Biochemist: The target is non-specific lipid-transfer protein-like 1 from Caenorhabditis elegans.

Its sequence is: MAFKSDVIFEEIKERIATDKEMVKKVGTSFRMTIAGADGKTKVWTIDAKSDTPYVGDDSSRPVEIEINIKDSDFIAIAAGKMKPDQAFMQGKMKLKGNIAKAMKLRTILDPKMLKAKL

The starting minibinder is: SDVVRRALIFFQLAARDFVAEPESDEEDWEEFIEDLEEGIEDWEEILFKYIAEEAEEVGEEVAEEMRREVPRVIRRSRRILRRVKRAYRRFLAQ

This is the structural model for those sequences.
């Protein structure tokens, strides 16, 4: 089953491949586990830390931050309907790892960049 | 409430983790401080909106208690920001 967030991760992948200033500003790595409505999950790795930036399904890469969130909540963030801070405060986004670097999600999940792909 | 207090907890953990990073340069410190400032600026709106949405379910007495917590959380978060700025001054003195 396709996740609605797939198109958002593909856009993030394109941005990380083409925008070196964004990669430098983000400077960390995330493993994002997306929960679908049917209870199935999909895992994306976003690595903006290593010398070879990467977005994809390779879970062998080490990451500094692990995130768990529902597909619908992720889409709400990408659409600008919910801020990442709000998702964390309400327990909709679970964070583990380097909390300081998790703040870089705002740069990655910027609705100015992502909303058009929805 | 848990939602209001989680904003402060996030700030506390973020500050702890950042100050512990040995490889941060001046740009990293400046960006982190800016991130904290932006976070605090957003929180008042986020928290009051959440409380307004929850007021019918939790009752006005509980909602009023939650609204009273918001300024306390903001003040404590600004204290954390000041501690981070002091740590930044120590970094610059190296």
């Amino acid at each position: 089953m396709a996740f609605k967030s797939d198109v958002i991760f593909e856009e993030i992948k394109e941005r990380i491949a083409t925008d070196k200033e964004m990669v430098k500003k983000v400077g960390t790595s995330f493993r994002m586990t997306i929960a679908g409505a049917d209870g199935k999950t999909k895992v994306w790795t976003i690595d903006a830390k290593s010398d070879t930036p990467y977005v994809g399904d390779d879970s062998s890469r080490p990451v500094e931050i692990e995130i768990n969130i529902k597909d619908s909540d992720f889409i709400a963030i990408a659409a600008g309907k919910m801020k990442p801070d709000q998702a964390f405060m309400q327990g909709k986004m679970k964070l583990k790892g380097n909390i300081a670097k998790a703040m870089k999600l705002r740069t990655i999940l910027d609705p100015k960049m992502l909303k058009a792909k929805l | 409430s848990d939602v209001v207090r989680r904003a402060l907890i996030f700030f506390q953990l973020a500050a702890r983790d950042f100050v512990a990073e040995p490889e941060s340069d001046e740009e990293d410190w400046e960006e982190f401080i800016e991130d904290l400032e932006e976070g605090i600026e957003d929180w008042e709106e986020i928290l009051f909106k959440y409380i307004a949405e929850e007021a019918e379910e939790v009752g006005e007495e509980v909602a009023e208690e939650m609204r009273r917590e918001v300024p306390r959380v903001i003040r404590r978060s600004r204290r954390i920001l000041r501690r981070v700025k002091r740590a930044y001054r120590r970094f610059l003195a190296q």

Structural biologist: Every structure and every effect on binding here is computed rather than measured.

Biochemist: With the starting binder as the template, is the R6Y and F32M variant worse at binding?

Structural biologist: Yes, it is predicted to be far worse. In the template, binder R6 lies against target F88 and M89 and hydrogen-bonds to their backbone, while binder F32 covers target A100 and M103. The variant cannot be placed reliably, so its contacts are unknown. Losing arginine's hydrogen-bond donors or phenylalanine's broad ring could each be costly.

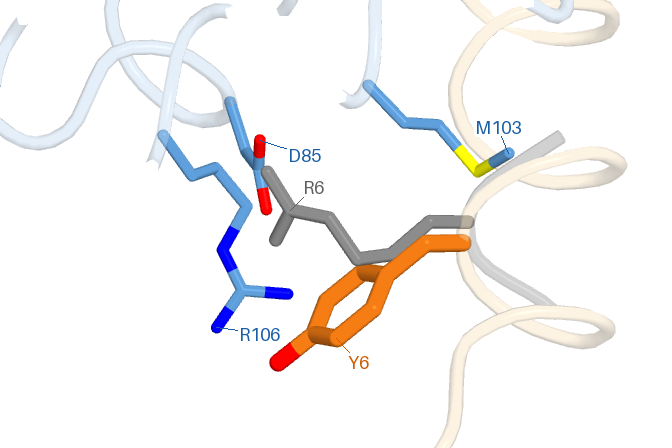
R6Y near target D85, M103 and R106, with the old binder overlaid on the new pose, the old side chain gray, the new one orange and target residues blue. In every panel, a dashed line is a polar contact in that particular model; the text follows the consensus of the predictions, so the two can differ.

Biochemist: If A7F and D17I were the only differences from the template, would binding remain the same?

Structural biologist: No, predicted binding drops sharply. Binder A7 sits against target M89, and binder D17 hydrogen-bonds to the backbone of target I99. The variant has no trustworthy pose, so I can only infer that phenylalanine may crowd a space suited to alanine, while isoleucine's side chain cannot replace that hydrogen bond.

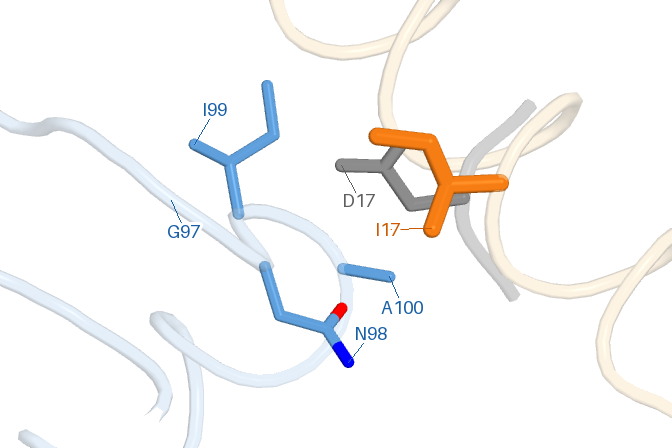
D17I beside target G97, N98, I99 and A100.

Biochemist: Suppose I say that G39L, W43H and I46F together impair recognition of the target. True?

Structural biologist: Not true; modelled recognition improves greatly, and this variant becomes the template. Binder L39 rests on target D85, which glycine only grazes. Binder H43 retains tryptophan's hydrogen bond to target D85 and its contact with M89, using a smaller ring. At binder position 46, isoleucine meets target K83 and Q86, whereas phenylalanine spans Q86, M89 and Q90.

Better coverage around that methionine may outweigh the loss of binder D35's polar links to target K104 and R106, though no single mutation can take the credit.

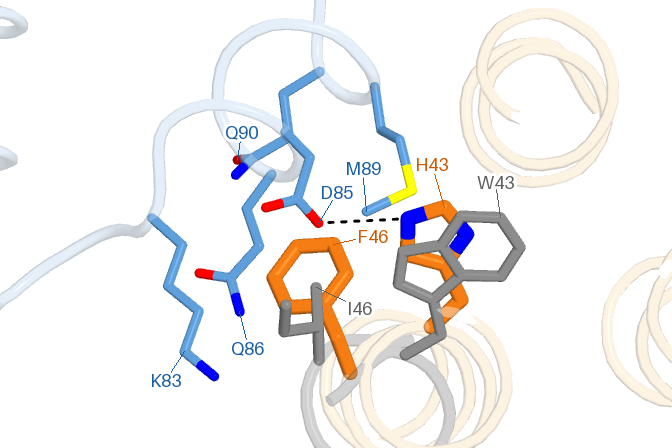
I46F and W43H with target K83, D85, Q86, M89 and Q90.

Biochemist: Is the D42E and R76I variant a worse binder than this template?

Structural biologist: No, they are predicted to be comparable, so the template stays. Either acid at binder position 42 forms salt bridges with target K83 and R106, suggesting that the extra length matters little. Binder position 76, on the third helix, has no consistent contact with the target as arginine or isoleucine.

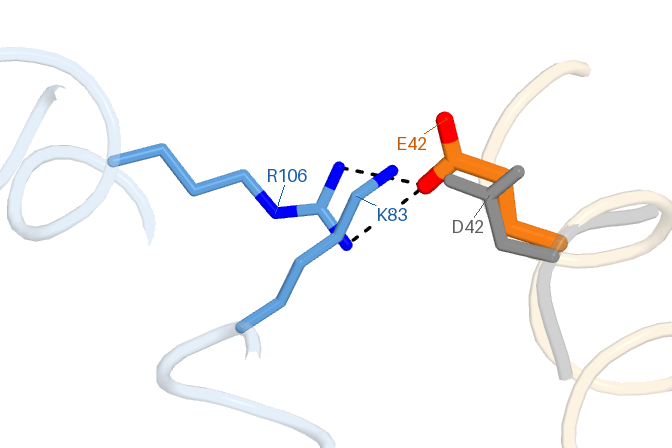
D42E with target K83 and R106.

Biochemist: If the only changes were E21D and D42E, would binding stay the same?

Structural biologist: No, it is expected to increase slightly, and both mutations enter the template. In the binder's loop, E21 hydrogen-bonds to target N98 and leans on K101; the shorter D21 forms a salt bridge with that lysine instead. Binder E42 keeps the bridges to target K83 and R106. Since D42E also appears in the previous, neutral variant, the loop is the likelier source of the gain, but E21D is not isolated.

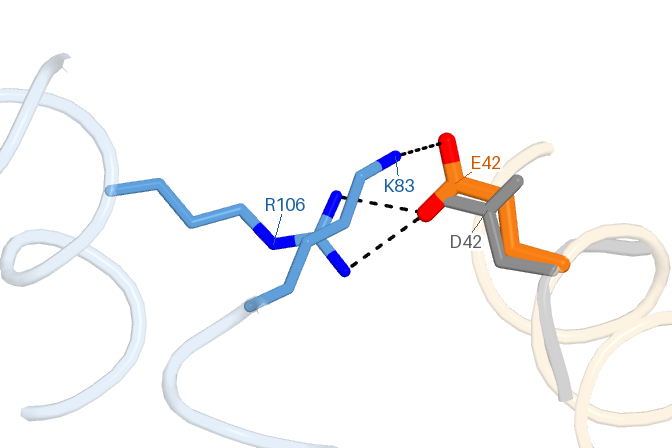
D42E alongside target K83 and R106.

Biochemist: Y88F would impair recognition. True?

Structural biologist: Not true; predicted recognition holds steady. Binder position 88 lies on the third helix, and neither ring engages the target consistently, so removing the hydroxyl probably matters little. The template keeps its tyrosine.

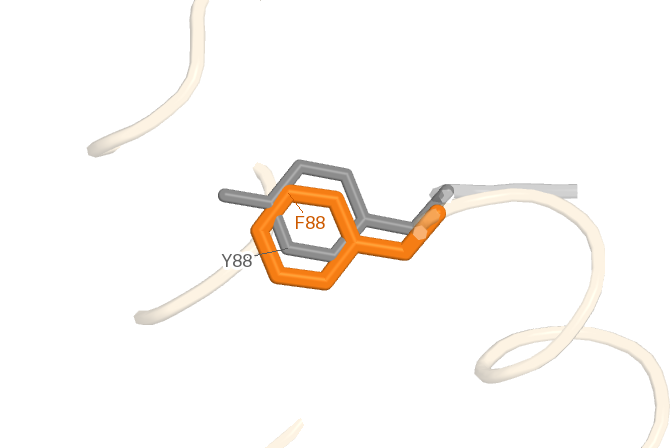
Y88F on the binder, with no target residue close enough to show.

Biochemist: Does the variant with V3M, R6H and A14K bind less well than the template?

Structural biologist: Yes, far less well in the prediction. All three sit on the binder's first helix. Binder M3 touches target M89 just as valine does, but binder H6 keeps only M89 of arginine's two target partners, losing F88. Binder K14 reaches beyond alanine's contact with target I99 to A100 and M103, and forms a salt bridge with D85.

Meanwhile, binder F10 loses target L95. A long, charged side chain may disturb this nonpolar patch despite the new bridge, although the three effects cannot be separated.

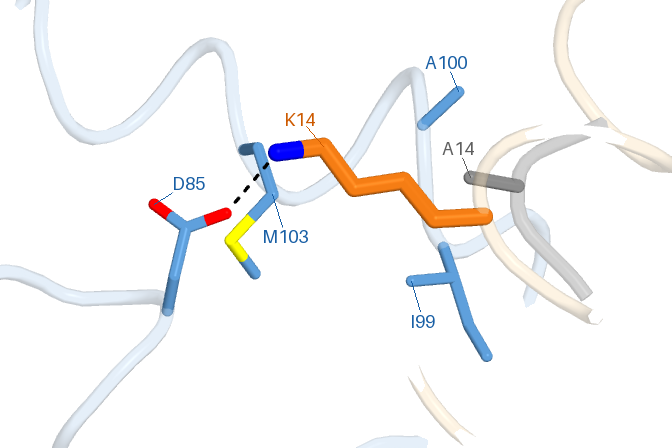
A14K with target D85, I99, A100 and M103.

Biochemist: With just R6I and L39N, would binding be unchanged?

Structural biologist: No, computed binding falls steeply. The template's R6 lies along target F88 and M89, while its L39 now only brushes target D85, M103 and R106. The variant's placement is too uncertain to assign contacts. Short, branched isoleucine may lack arginine's reach, and the polar asparagine could also contribute.

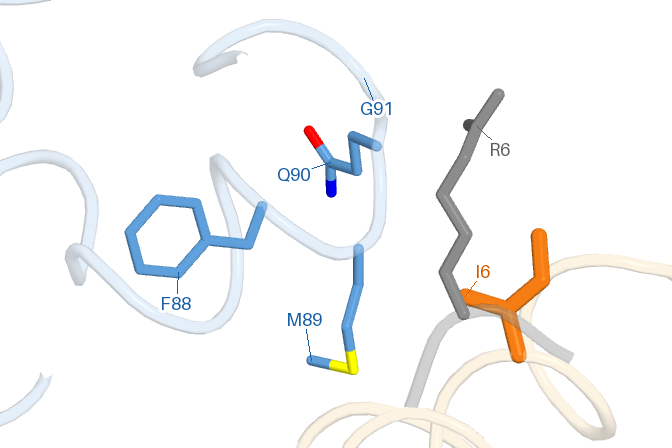
R6I near target F88, M89, Q90 and G91.

Biochemist: Combining A7V, A14I and F18M would impair recognition. Is that true?

Structural biologist: True, predicted recognition is severely impaired. Binder V7 preserves alanine's contact with target M89. Binder I14 spreads from target I99 onto A100 and M103, while binder M18 scarcely reaches target A100, where phenylalanine rests in the template. Binder F10 gains target M89 but loses L95, I99 and M103. I infer that added bulk nearby displaces this ring from its hydrophobic site.

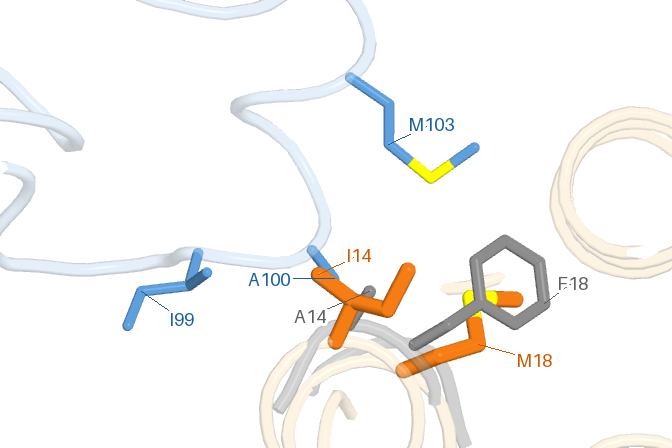
A14I and F18M with target I99, A100 and M103.

Biochemist: Is the L13K and S77G variant worse at binding than the template?

Structural biologist: Yes, it is modelled as worse. Binder K13 still touches target I99, as leucine does, but brings a charge toward a nonpolar side chain. Binder position 77 has no stable target contact either way, though glycine could loosen the third helix. Elsewhere, binder H43 loses its hydrogen bond to target D85, and binder F10 loses target L95. Either mutation could be responsible.

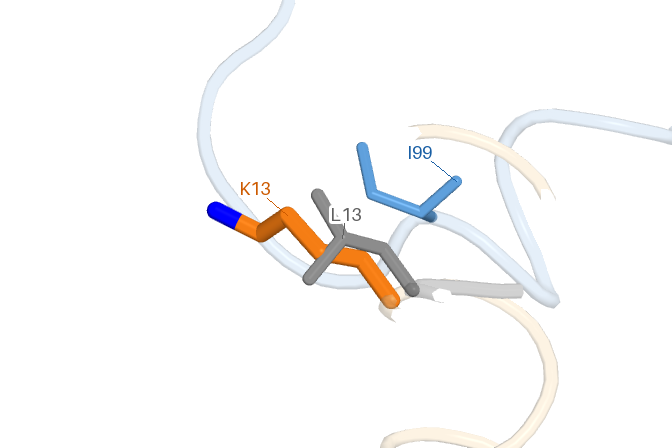
L13K beside target I99.

Biochemist: If F11H were the only difference, would binding remain the same?

Structural biologist: No, it is predicted to increase, and H11 joins the template. Neither side chain at this first-helix position holds a contact with the target. Binder H43 gains packing against target D85, while binder D21 loses its bridge to target K101 and binder L36 slips from target M103. These contacts do not explain the improvement.

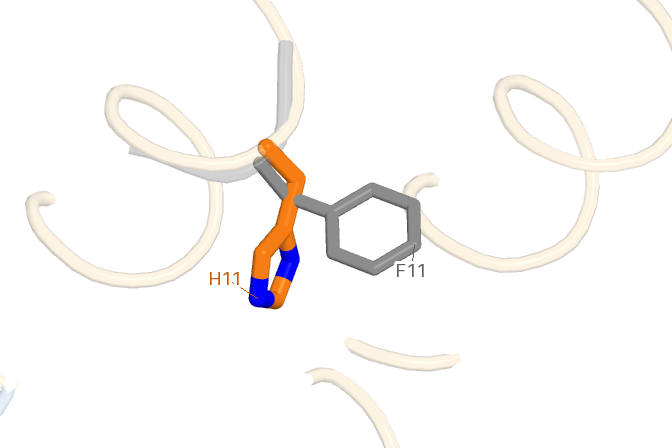
F11H on the binder, with no target residue near enough to draw.

Biochemist: L36W would impair recognition of the target. True?

Structural biologist: True, modelled recognition suffers. On the binder's second helix, L36 only skims target M103. Tryptophan makes fuller contact, but binder F32 loses its own contact with that methionine. The larger ring seems to compete with a useful neighbour.

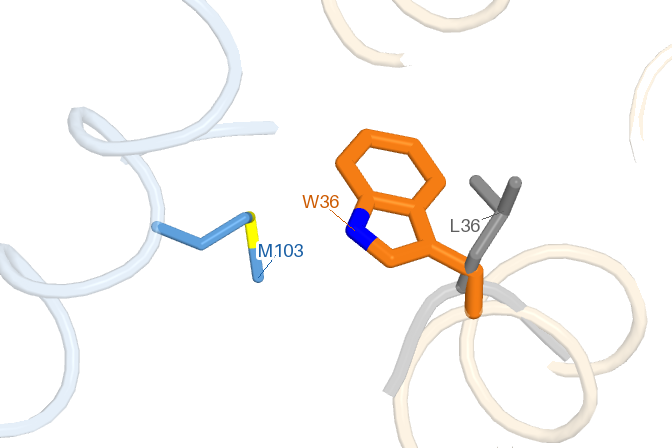
L36W next to target M103.

Biochemist: Is the F46T variant a poorer binder than the template?

Structural biologist: Yes, its predicted binding is weaker. Binder F46 covers target Q86, M89 and Q90, whereas threonine reaches only the first two. Binder R6 also loses its contact with target F88 and its hydrogen bond to the M89 backbone. A small polar side chain apparently supports this region less well than a broad ring.

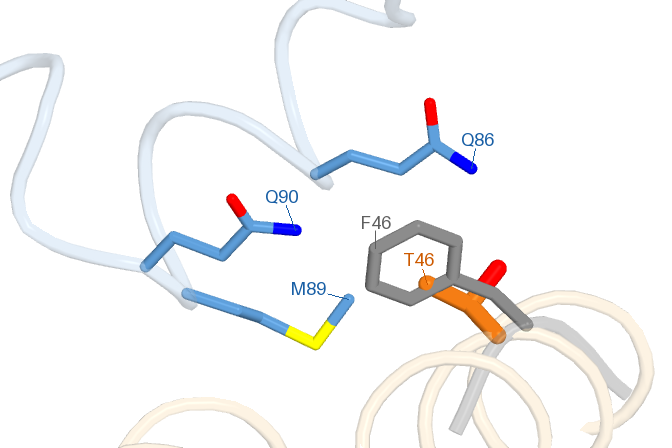
F46T with target Q86, M89 and Q90.

Biochemist: Would A14W alone leave binding where it is?

Structural biologist: No, binding is expected to decrease. Binder A14 touches only target I99, and tryptophan adds A100 and M103. However, binder F18 and F32 both lose target A100, and binder E31 loses its salt bridge to target K104. Bulk here probably holds the neighbours away from the target, which also fits the variants carrying lysine or isoleucine at this position.

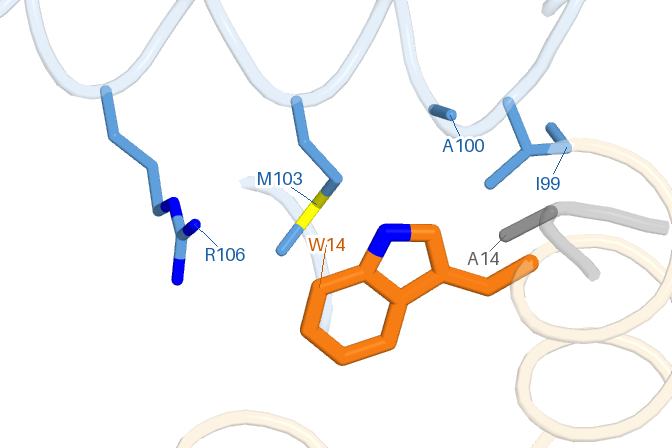
A14W with target I99, A100, M103 and R106.

Biochemist: Which variant ranks highest overall?

Structural biologist: The one carrying F11H, E21D, G39L, D42E, W43H and I46F. It is predicted to bind far better than the starting design, with a confidently modelled interface.

Its sequence is: SDVVRRALIFHQLAARDFVADPESDEEDWEEFIEDLEELIEEHEEFLFKYIAEEAEEVGEEVAEEMRREVPRVIRRSRRILRRVKRAYRRFLAQ

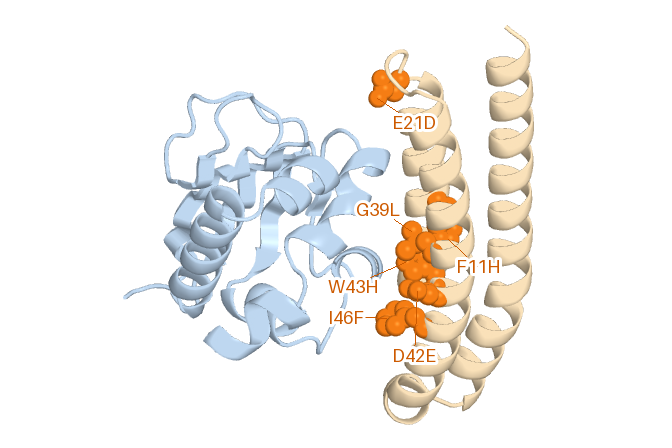
The whole final complex, with the target pale blue, the binder pale orange and side chains that differ from the start as orange spheres.

Biochemist: So what does this target want from a binder?

Structural biologist: The predictions favor two helices covering two largely nonpolar patches. Around target M89, they favor small side chains at binder positions 3 and 7, an aromatic ring at 46 supported by L47 and Y50, and arginine at 6 to reach the target's backbone. Every replacement of that arginine fares badly, though always alongside other mutations. Around target I99, A100 and M103, they favor the binder's hydrophobic F10, L13, F18 and F32, with a small alanine at 14.

Polar contacts border these patches: binder D17 with the target's I99 backbone, binder H43 with target D85, and binder acids at 31 and 42 with target K104 and R106, respectively. Histidine at binder position 11 is also preferred, for no evident reason.

The predictions argue against bulk at binder position 14, tryptophan at 36, a small polar residue at 46 and, more tentatively, lysine beside target I99. They tend to favor side chains that fit without costing their neighbours a contact.